# Mutating an antibody against a bacterial YCII-related protein

The target is a bacterial YCII-related domain-containing protein, possibly a single domain of it.

Target sequence: MFVLLLKFSDNKAQAVQFMDGHKAWIQRGLQDGIFLLIGSLQPNRGGGILAHNTTLSDLERRVRDDPFVAEKVVTAEILEITPTMADTRLEFLLG

The binder is an antibody Fv with a heavy chain (HC) and a light chain (LC).

Starting sequences: VH: QITLKESGPTLVKPTQTLTLTCTFSGFSHDEAFVEDSWIRQPPGKALEWLASIDYNDHNFYNPSLKSRLTVTKDTSKNQVVLTMTNMDPVDTATYYCARSRLSNEVYWGQGTLVTVSS VL: DIQMTQSPSSLSTSVGDRVTITCRASQDIDDDLAWYQQKPGKAPKLLIYDADKLQSGVASRFSGSGSGTDFTFTISSLQPEDVATYFCQQDRRYPFTFGQGTKLEIK

Predicted complex (target, then binder):
């Protein structure tokens, strides 16, 4: 599984301009079953996404399609986690 | 014309609950990354952040005051409401609302002086 | 909480002089610092955001610098309309916190 951090850059003021495309990109990740959780990095630091059912290579390609990444509104960091323990509600991540 | 206006009582007795309303006008309906805040300034002292509510309806409170504060939003009225319980004379201050969108888009209301006295 | 310590607390100087105000954070706040101007009976006005970025419509004589814990605000040539109190504010972590202010006066 992956933690995707979309941290605001010096170009963050353009975020509002690209928000509709960014929301559409998020929805596609949810619809494809890749994104499990989307939230805000507080306070006002960008976004965070948990991703599953993908490879690092495929996720990197998906991330490049985000208008926020393409327009350098955010910088993307991908952390890979190999799950070892999980709450019963999240045991599907172990396998 | 973008404006924020605080409204509510200017005099409150100790132990009473203060309710302040911030009314926003001139803003677009696009609220992405908007955070609305309440900040107070005691006479001659530093500003103190009290509470915020963001565009996803997440509430944030100053931990020193968290048990006394509630912030709510009514987007249909373009309003944010602060409730502060158990008022004391030390809470005498000018109360401001502010709207920020990211770090560079910031708007402040004119402020309203609230005096807490018997 | 992140404490913001501002220096000096007051300053009296002449028109045309260079003014320097410092702000120290008790923890690393990267560049997540704003400088505000406040005149009596008025709301704060944002001058500098993200430590060194000039807000739109603000005069170029105002500037900021620094990162981490130590920050500086400068007025390159003081004008009569710059009589005000100036604060720093961090937005790195909740609760957001403010310096206690520097009251600037003209001799």
């Amino acid at each position: 599984m992956f933690v995707l951090l979309l941290k605001f850059s010096d170009n963050k003021a353009q975020a509002v301009q690209f928000m509709d495309g960014h929301k559409a990109w998020i929805q596609r990740g949810l619809q494809d079953g890749i994104f499990l959780l989307i939230g805000s990095l507080q306070p006002n630091r960008g976004g965070g996404i948990l991703a599953h059912n993908t490879t690092l290579s495929d996720l990197e390609r998906r991330v490049r399609d985000d208008p926020f990444v393409a327009e350098k509104v955010v910088t993307a960091e991908i952390l890979e986690i190999t799950p070892t323990m999980a709450d019963t509600r999240l045991e599907f991540l172990l396998g | 014309q973008i404006t924020l206006k605080e409204s509510g009582p200017t005099l409150v007795k100790p132990t009473q609950t203060l309710t302040l309303t911030c009314t926003f006008s001139g803003f677009s309906h696009d609220e992405a990354f908007v955070e609305d805040s309440w900040i107070r300034q005691p006479p001659g002292k530093a500003l103190e952040w009290l509470a915020s509510i963001d565009y996803n309806d997440h509430n944030f409170y100053n931990p020193s005051l968290k048990s006394r504060l509630t912030v709510t939003k009514d987007t249909s009225k373009n309003q944010v409401v602060l409730t502060m319980t158990n008022m004391d004379p030390v809470d005498t201050a000018t109360y401001y609302c502010a709207r920020s969108r990211l770090s560079n888009e910031v708007y402040w209301g004119q402020g309203t002086l609230v005096t807490v006295s018997s | 909480d992140i404490q913001m310590t501002q220096s000096p607390s007051s300053l009296s100087t002449s028109v045309g002089d260079r003014v320097t105000i410092t702000c120290r954070a008790s923890q690393d706040i990267d560049d997540d610092l704003a400088w505000y101007q406040q005149k009596p009976g008025k709301a704060p006005k944002l001058l500098i955001y993200d430590a060194d970025k000039l807000q739109s419509g603000v005069a170029s004589r105002f500037s900021g610098s620094g990162s981490g814990t130590d920050f500086t605000f400068t007025i390159s040539s003081l004008q009569p309309e710059d009589v005000a109190t100036y604060f720093c504010q961090q937005d790195r972590r909740y609760p957001f916190t403010f310096g206690q202010g520097t009251k600037l006066e003209i001799k």

The site combines a hydrophobic patch (F8, A15, V16, M19, F68), charged residues (D10, K12, D20, K23) and a strand-and-loop stretch from S40 to R45. Residues marked HC or LC are the antibody's, and unmarked ones are the target's. Numbering runs sequentially along each chain.

All structures and outcomes here come from computation, with nothing measured. Each mutant is built from and compared with the incumbent, the best design so far.

## HC F33D

HC F33, in CDR-H1, rests against F8, A15, M19 and F68. What happens when it becomes aspartate?

Predicted affinity falls sharply, and no reliable bound arrangement emerges. A charge is probably costly to bury among these nonpolar side chains.

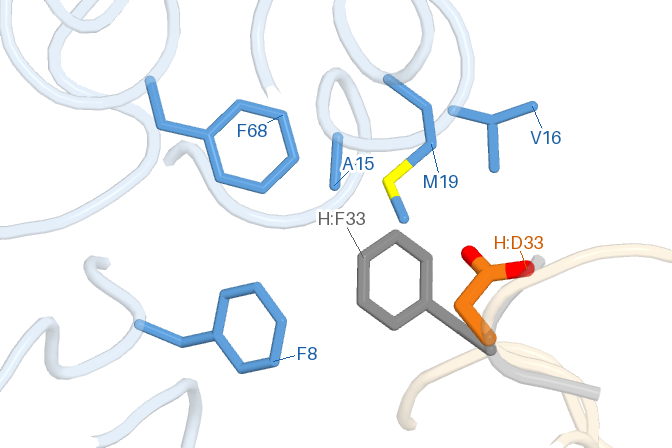
HC F33D overlaid on the earlier pose, with the old side chain gray, the new one orange, and target F8, A15, M19 and F68 blue. Each close-up shows one of several predicted models, with close polar atoms joined by dashes; only those that persist from model to model count as bonds in the text.

## HC N56T + HC L102F

HC N56 in CDR-H2 grazes S40, while HC L102 in CDR-H3 leans on F8. What do threonine and phenylalanine do in their places?

Predicted affinity holds about level, and the incumbent stays. HC T56 has no stable contact, while HC F102 reaches F8, K12 and A13. The ring seems to fit, but its wider contact brings the pair no net gain.

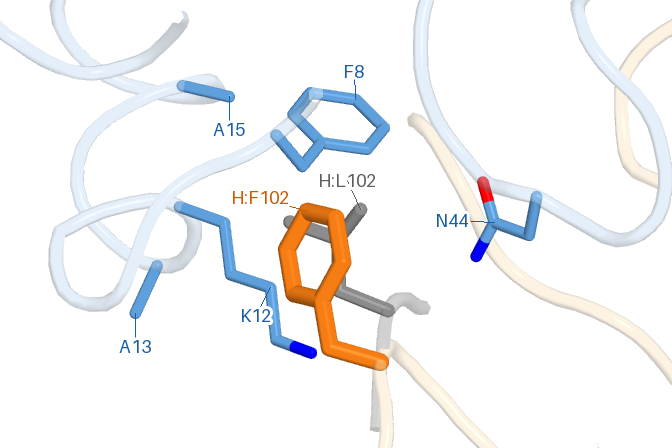
HC L102F beside target F8, K12 and A13.

## LC D32S + LC Y94A

LC D32 in CDR-L1 forms a salt bridge with R45, and LC Y94 in CDR-L3 lies against P43. How do the smaller serine and alanine fare?

There is a large fall in predicted affinity, with no dependable pose. Losing the charge pair, the aromatic cover on proline, or both could be responsible.

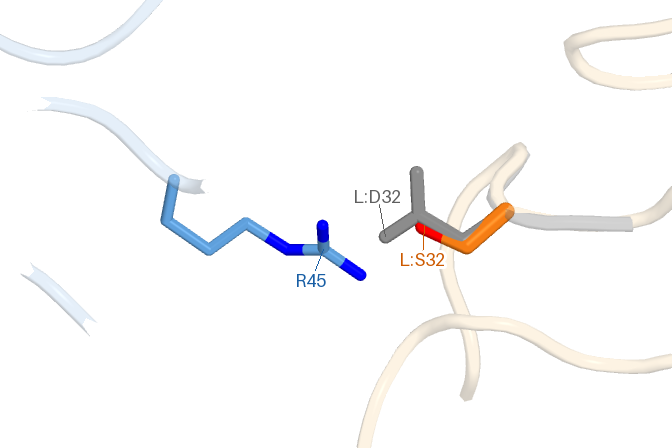
LC D32S overlaid on the earlier pose, near target R45.

## LC D50E + LC D91K

LC D50 in CDR-L2 pairs with K12. LC D91 in CDR-L3 holds R45 by a salt bridge and a backbone hydrogen bond. What follows from lengthening the first acid and reversing the second's charge?

Predicted affinity falls steeply, and the antibody cannot be placed with confidence. Lysine facing arginine is the likelier cause, since glutamate preserves its position's charge.

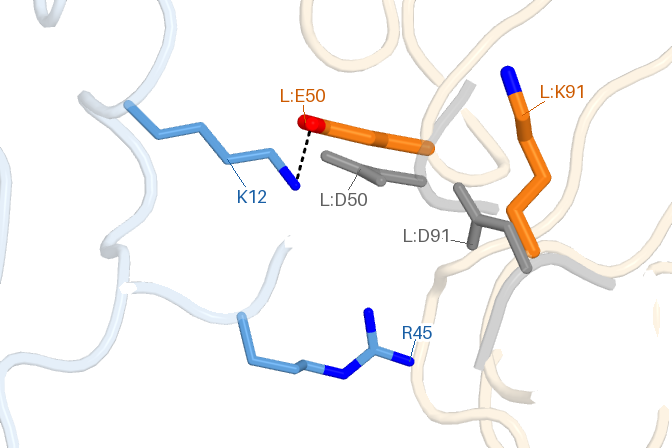
LC D50E + LC D91K with target K12 and R45.

## HC S103G + LC D91K

HC S103 in CDR-H3 hydrogen-bonds to K12. What if it becomes glycine while LC D91, the partner of R45, again becomes lysine?

Again predicted affinity falls far, leaving no trustworthy pose. The shared lysine points to repulsion from R45, although it is never tested alone.

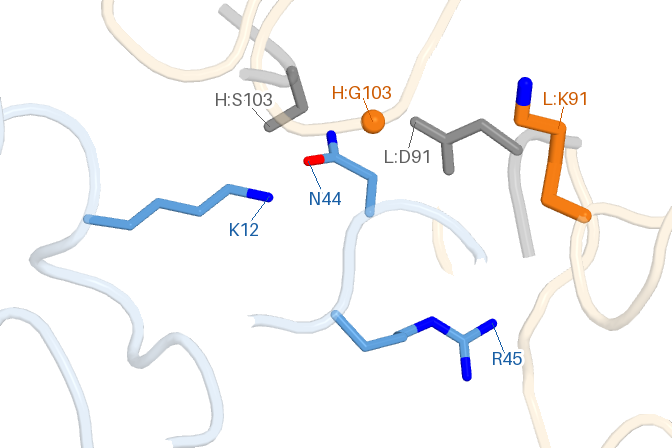
HC S103G + LC D91K with target K12, N44 and R45.

## HC N56E

HC N56 only brushes S40. Does glutamate make a difference?

Predicted affinity rises, and this mutant becomes the incumbent. HC E56 hydrogen-bonds to S40, probably because the longer side chain brings an acceptor within reach. As the only mutation, it earns the credit.

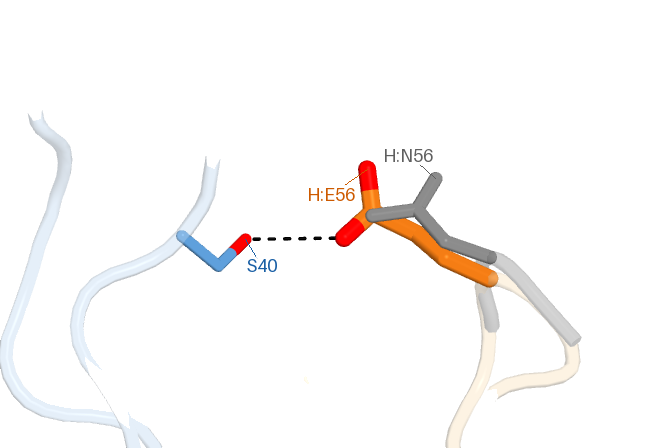
HC N56E beside target S40.

## HC N104I + LC R92N

HC N104 in CDR-H3 scarcely meets A13, and LC R92 in CDR-L3 puts a positive charge near R45. What comes of isoleucine and asparagine here?

The pair raises predicted affinity and is carried forward. HC I104 settles against K12 and A13, while LC N92 lightly contacts P43 and R45. K12 trades its hydrogen bond with HC S103 for packing and a backbone hydrogen bond with HC L102. Both reduced repulsion and nonpolar contact along the lysine's hydrocarbon stem may help.

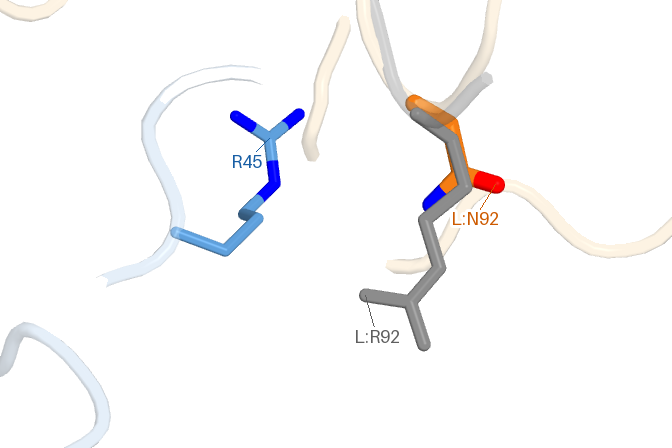
LC R92N beside target R45.

## HC I104D + LC N92R

HC I104 now covers K12 and A13, and LC N92 skims P43 and R45. Suppose the first becomes aspartate and the second returns to arginine: what then?

Predicted affinity falls. HC D104 merely grazes A13, forming no salt bridge with K12, and LC R92 again sits near R45. K12 switches back from HC L102 to HC S103. This fits the previous explanation without separating the two positions.

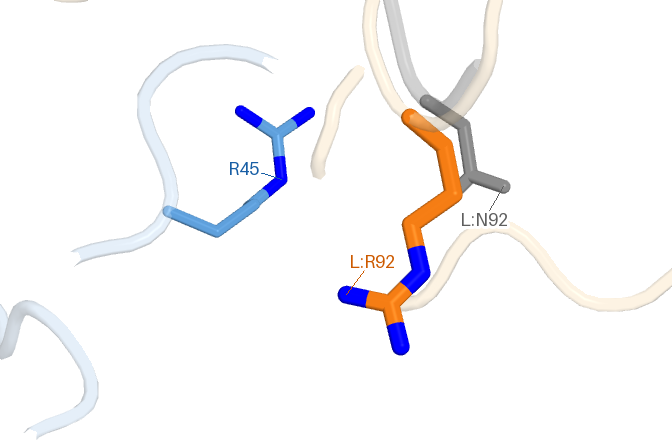
LC N92R beside target R45.

## HC F33Q + HC S103P

HC F33 spans the hydrophobic patch, while HC S103 now hardly reaches K12. How do glutamine and proline compare?

Predicted affinity falls a long way. HC Q33 makes only glancing contact with F8, M19 and N44. HC P103 presses on K12, but HC L102 loses its backbone hydrogen bond there. Even an uncharged polar group seems ill suited to the patch, though proline may also disturb CDR-H3.

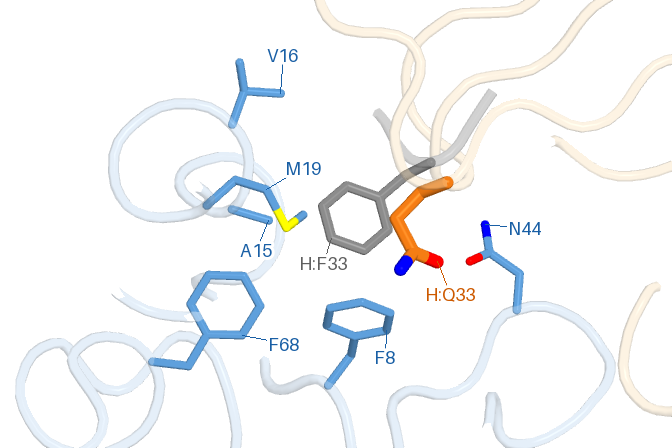
HC F33Q among target F8, M19, N44 and F68.

## HC D30S + HC A32Y

In CDR-H1, HC D30 brushes V16, and HC A32 now just reaches V16 and M19. What changes with serine and tyrosine?

Predicted affinity rises, giving a new incumbent. HC S30 remains peripheral, whereas HC Y32 lies across V16, M19 and K23 and hydrogen-bonds to D20. A ring with a polar tip plausibly suits this partly nonpolar, partly charged helix face, though serine may contribute too.

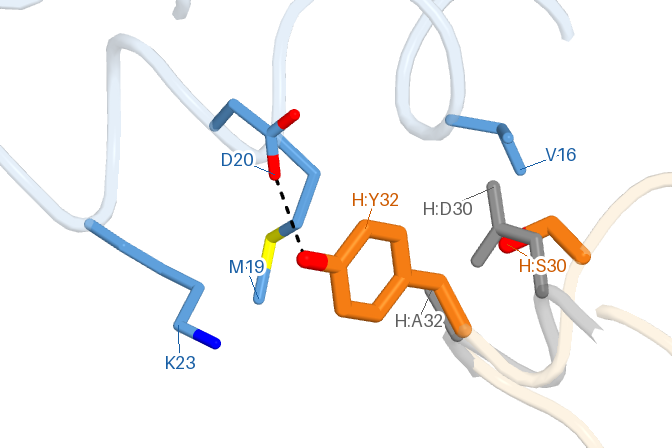
HC D30S + HC A32Y with target V16, M19, D20 and K23.

## HC F33M + HC R101M

HC F33 contacts F8, A15, M19 and F68, and HC R101 in CDR-H3 rests on V16. What does methionine do at both positions?

The result is a fall in predicted affinity. HC M33 keeps F8 and M19 but loses A15 and F68, and HC M101 makes no lasting contact. Either loss of packing could matter.

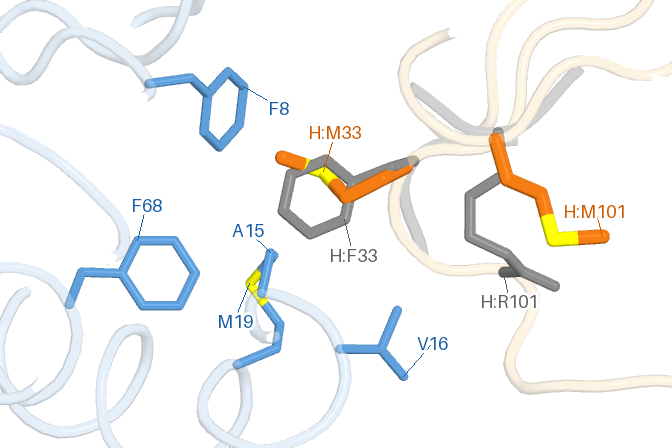
HC F33M + HC R101M with target F8, A15, V16, M19 and F68.

## LC D32K + LC N92M

LC D32 is salt-bridged to R45, which LC N92 touches lightly along with P43. Where do lysine and methionine take the design?

Predicted affinity is essentially unchanged, so the incumbent remains. LC K32 still lies against R45 despite their like charges, and LC M92 gains a backbone hydrogen bond to it. That bond may compensate, or this salt bridge may matter little.

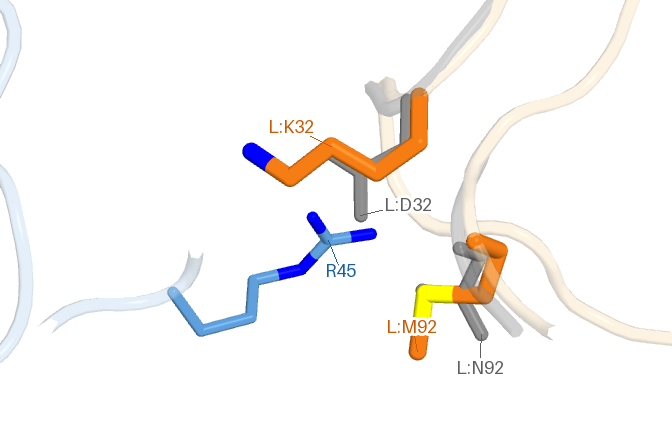
LC D32K + LC N92M around target R45.

## HC Y32D + LC D91L

HC Y32 engages V16, M19, D20 and K23, and LC D91 grips R45. What if they become aspartate and leucine?

Predicted affinity falls. HC D32 keeps M19 and forms a salt bridge with K23, while LC L91 only grazes P43. LC N92 picks up a backbone hydrogen bond to R45. Apparently these new bonds cannot replace what the two positions give up.

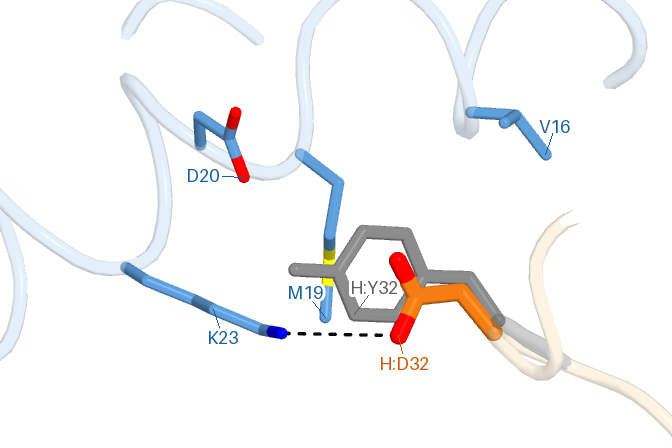
HC Y32D with target V16, M19, D20 and K23.

## HC Y32A + LC D91T

Take the same residues, HC Y32 on the helix and LC D91 on R45. How do alanine and threonine perform?

This mutant also lowers predicted affinity. HC A32 just reaches V16, and LC T91 skims P43 and R45, with LC N92 again supplying a backbone hydrogen bond to R45. Lost helix coverage and the lost salt bridge are both plausible causes.

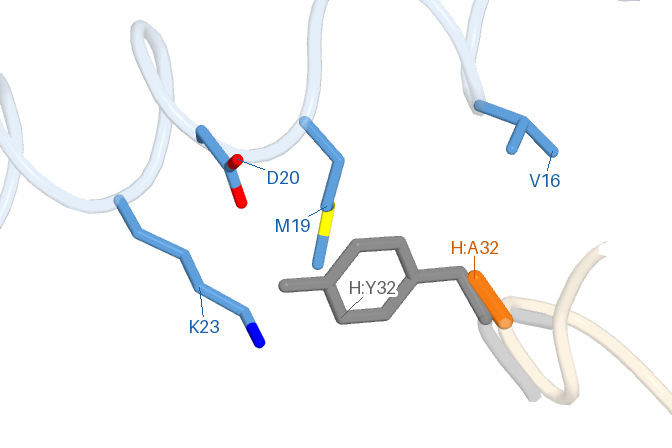
HC Y32A with target V16, M19, D20 and K23.

## HC S30E + HC F33L

HC S30 sits at the edge of V16, and HC F33 covers the hydrophobic patch. What is the effect of glutamate and leucine?

Predicted affinity stays about the same, and the incumbent is kept. HC E30 has no steady partner, and HC L33 packs only against F8, but HC Y55 now meets M19. That added contact may explain why leucine is tolerated in this mutant.

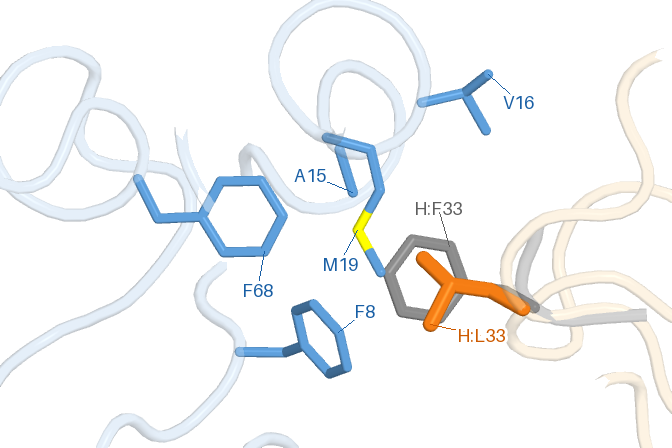
HC F33L among target F8, A15, M19 and F68.

## HC F33M + LC N92W

Methionine again replaces HC F33 on the patch, and tryptophan replaces LC N92 at the fringe of P43 and R45. How does this combination do?

Predicted affinity falls. LC W92 adds packing and a backbone hydrogen bond with R45, while HC M33 again misses A15 and F68. Methionine is the common suspect in its two mutants, perhaps because neither recruits HC Y55 as the leucine mutant does.

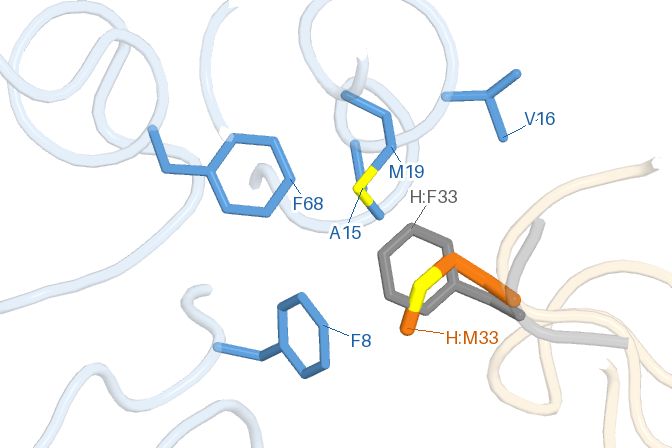
HC F33M among target F8, A15, M19 and F68.

## HC F60L + HC L102K

HC F60 in CDR-H2 leans on Q42. HC L102 contacts F8 and K12, with a backbone hydrogen bond to the latter. What happens with leucine and lysine, respectively?

Predicted affinity falls heavily, and no convincing pose remains. A lysine between hydrophobic F8 and positive K12 is a likely mismatch, although removing the HC F60 ring may also hurt.

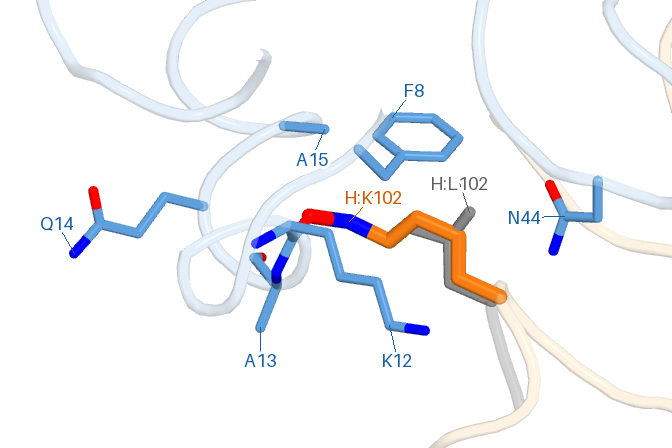
HC L102K near target F8, K12 and A13.

## The final design and what the predictions favor

The best design carries HC D30S + HC A32Y + HC N56E + HC N104I + LC R92N. Its predicted affinity is far above that of the start, and its interface is modelled with moderate confidence.

Final sequences: VH: QITLKESGPTLVKPTQTLTLTCTFSGFSHSEYFVEDSWIRQPPGKALEWLASIDYEDHNFYNPSLKSRLTVTKDTSKNQVVLTMTNMDPVDTATYYCARSRLSIEVYWGQGTLVTVSS VL: DIQMTQSPSSLSTSVGDRVTITCRASQDIDDDLAWYQQKPGKAPKLLIYDADKLQSGVASRFSGSGSGTDFTFTISSLQPEDVATYFCQQDNRYPFTFGQGTKLEIK

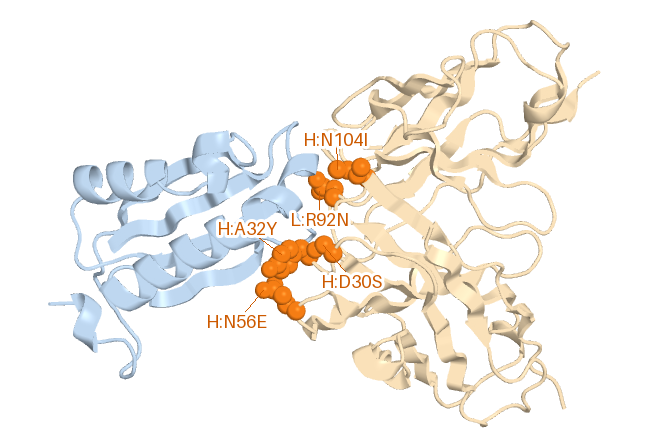
The final complex, with the target pale blue, the binder pale orange and side chains that differ from the start as orange spheres.

On the hydrophobic patch, the predictions favor phenylalanine at HC 33. Leucine is tolerated in one pairing, methionine mutants do worse, and aspartate and glutamine mutants do far worse. Nearby, they favor tyrosine at HC 32 along the helix, and nonpolar side chains at HC 102 and HC 104 against F8, K12 and A13.

Among polar contacts, they favor glutamate at HC 56 for S40, aspartate at LC 91 for R45, and a neutral residue at LC 92. The charge at LC 32 appears more negotiable. The final model also retains aromatic HC F60 on Q42, LC Y94 and LC F96 on P43, HC R101 on V16, and salt bridges from LC D50 to K12 and LC K53 to D10, though none is tested alone.

Since most mutations come in pairs, individual preferences remain inferences. The predictions argue most strongly against a polar residue at HC 33, lysine at LC 91 or HC 102, and trimming LC D32 and LC Y94 together.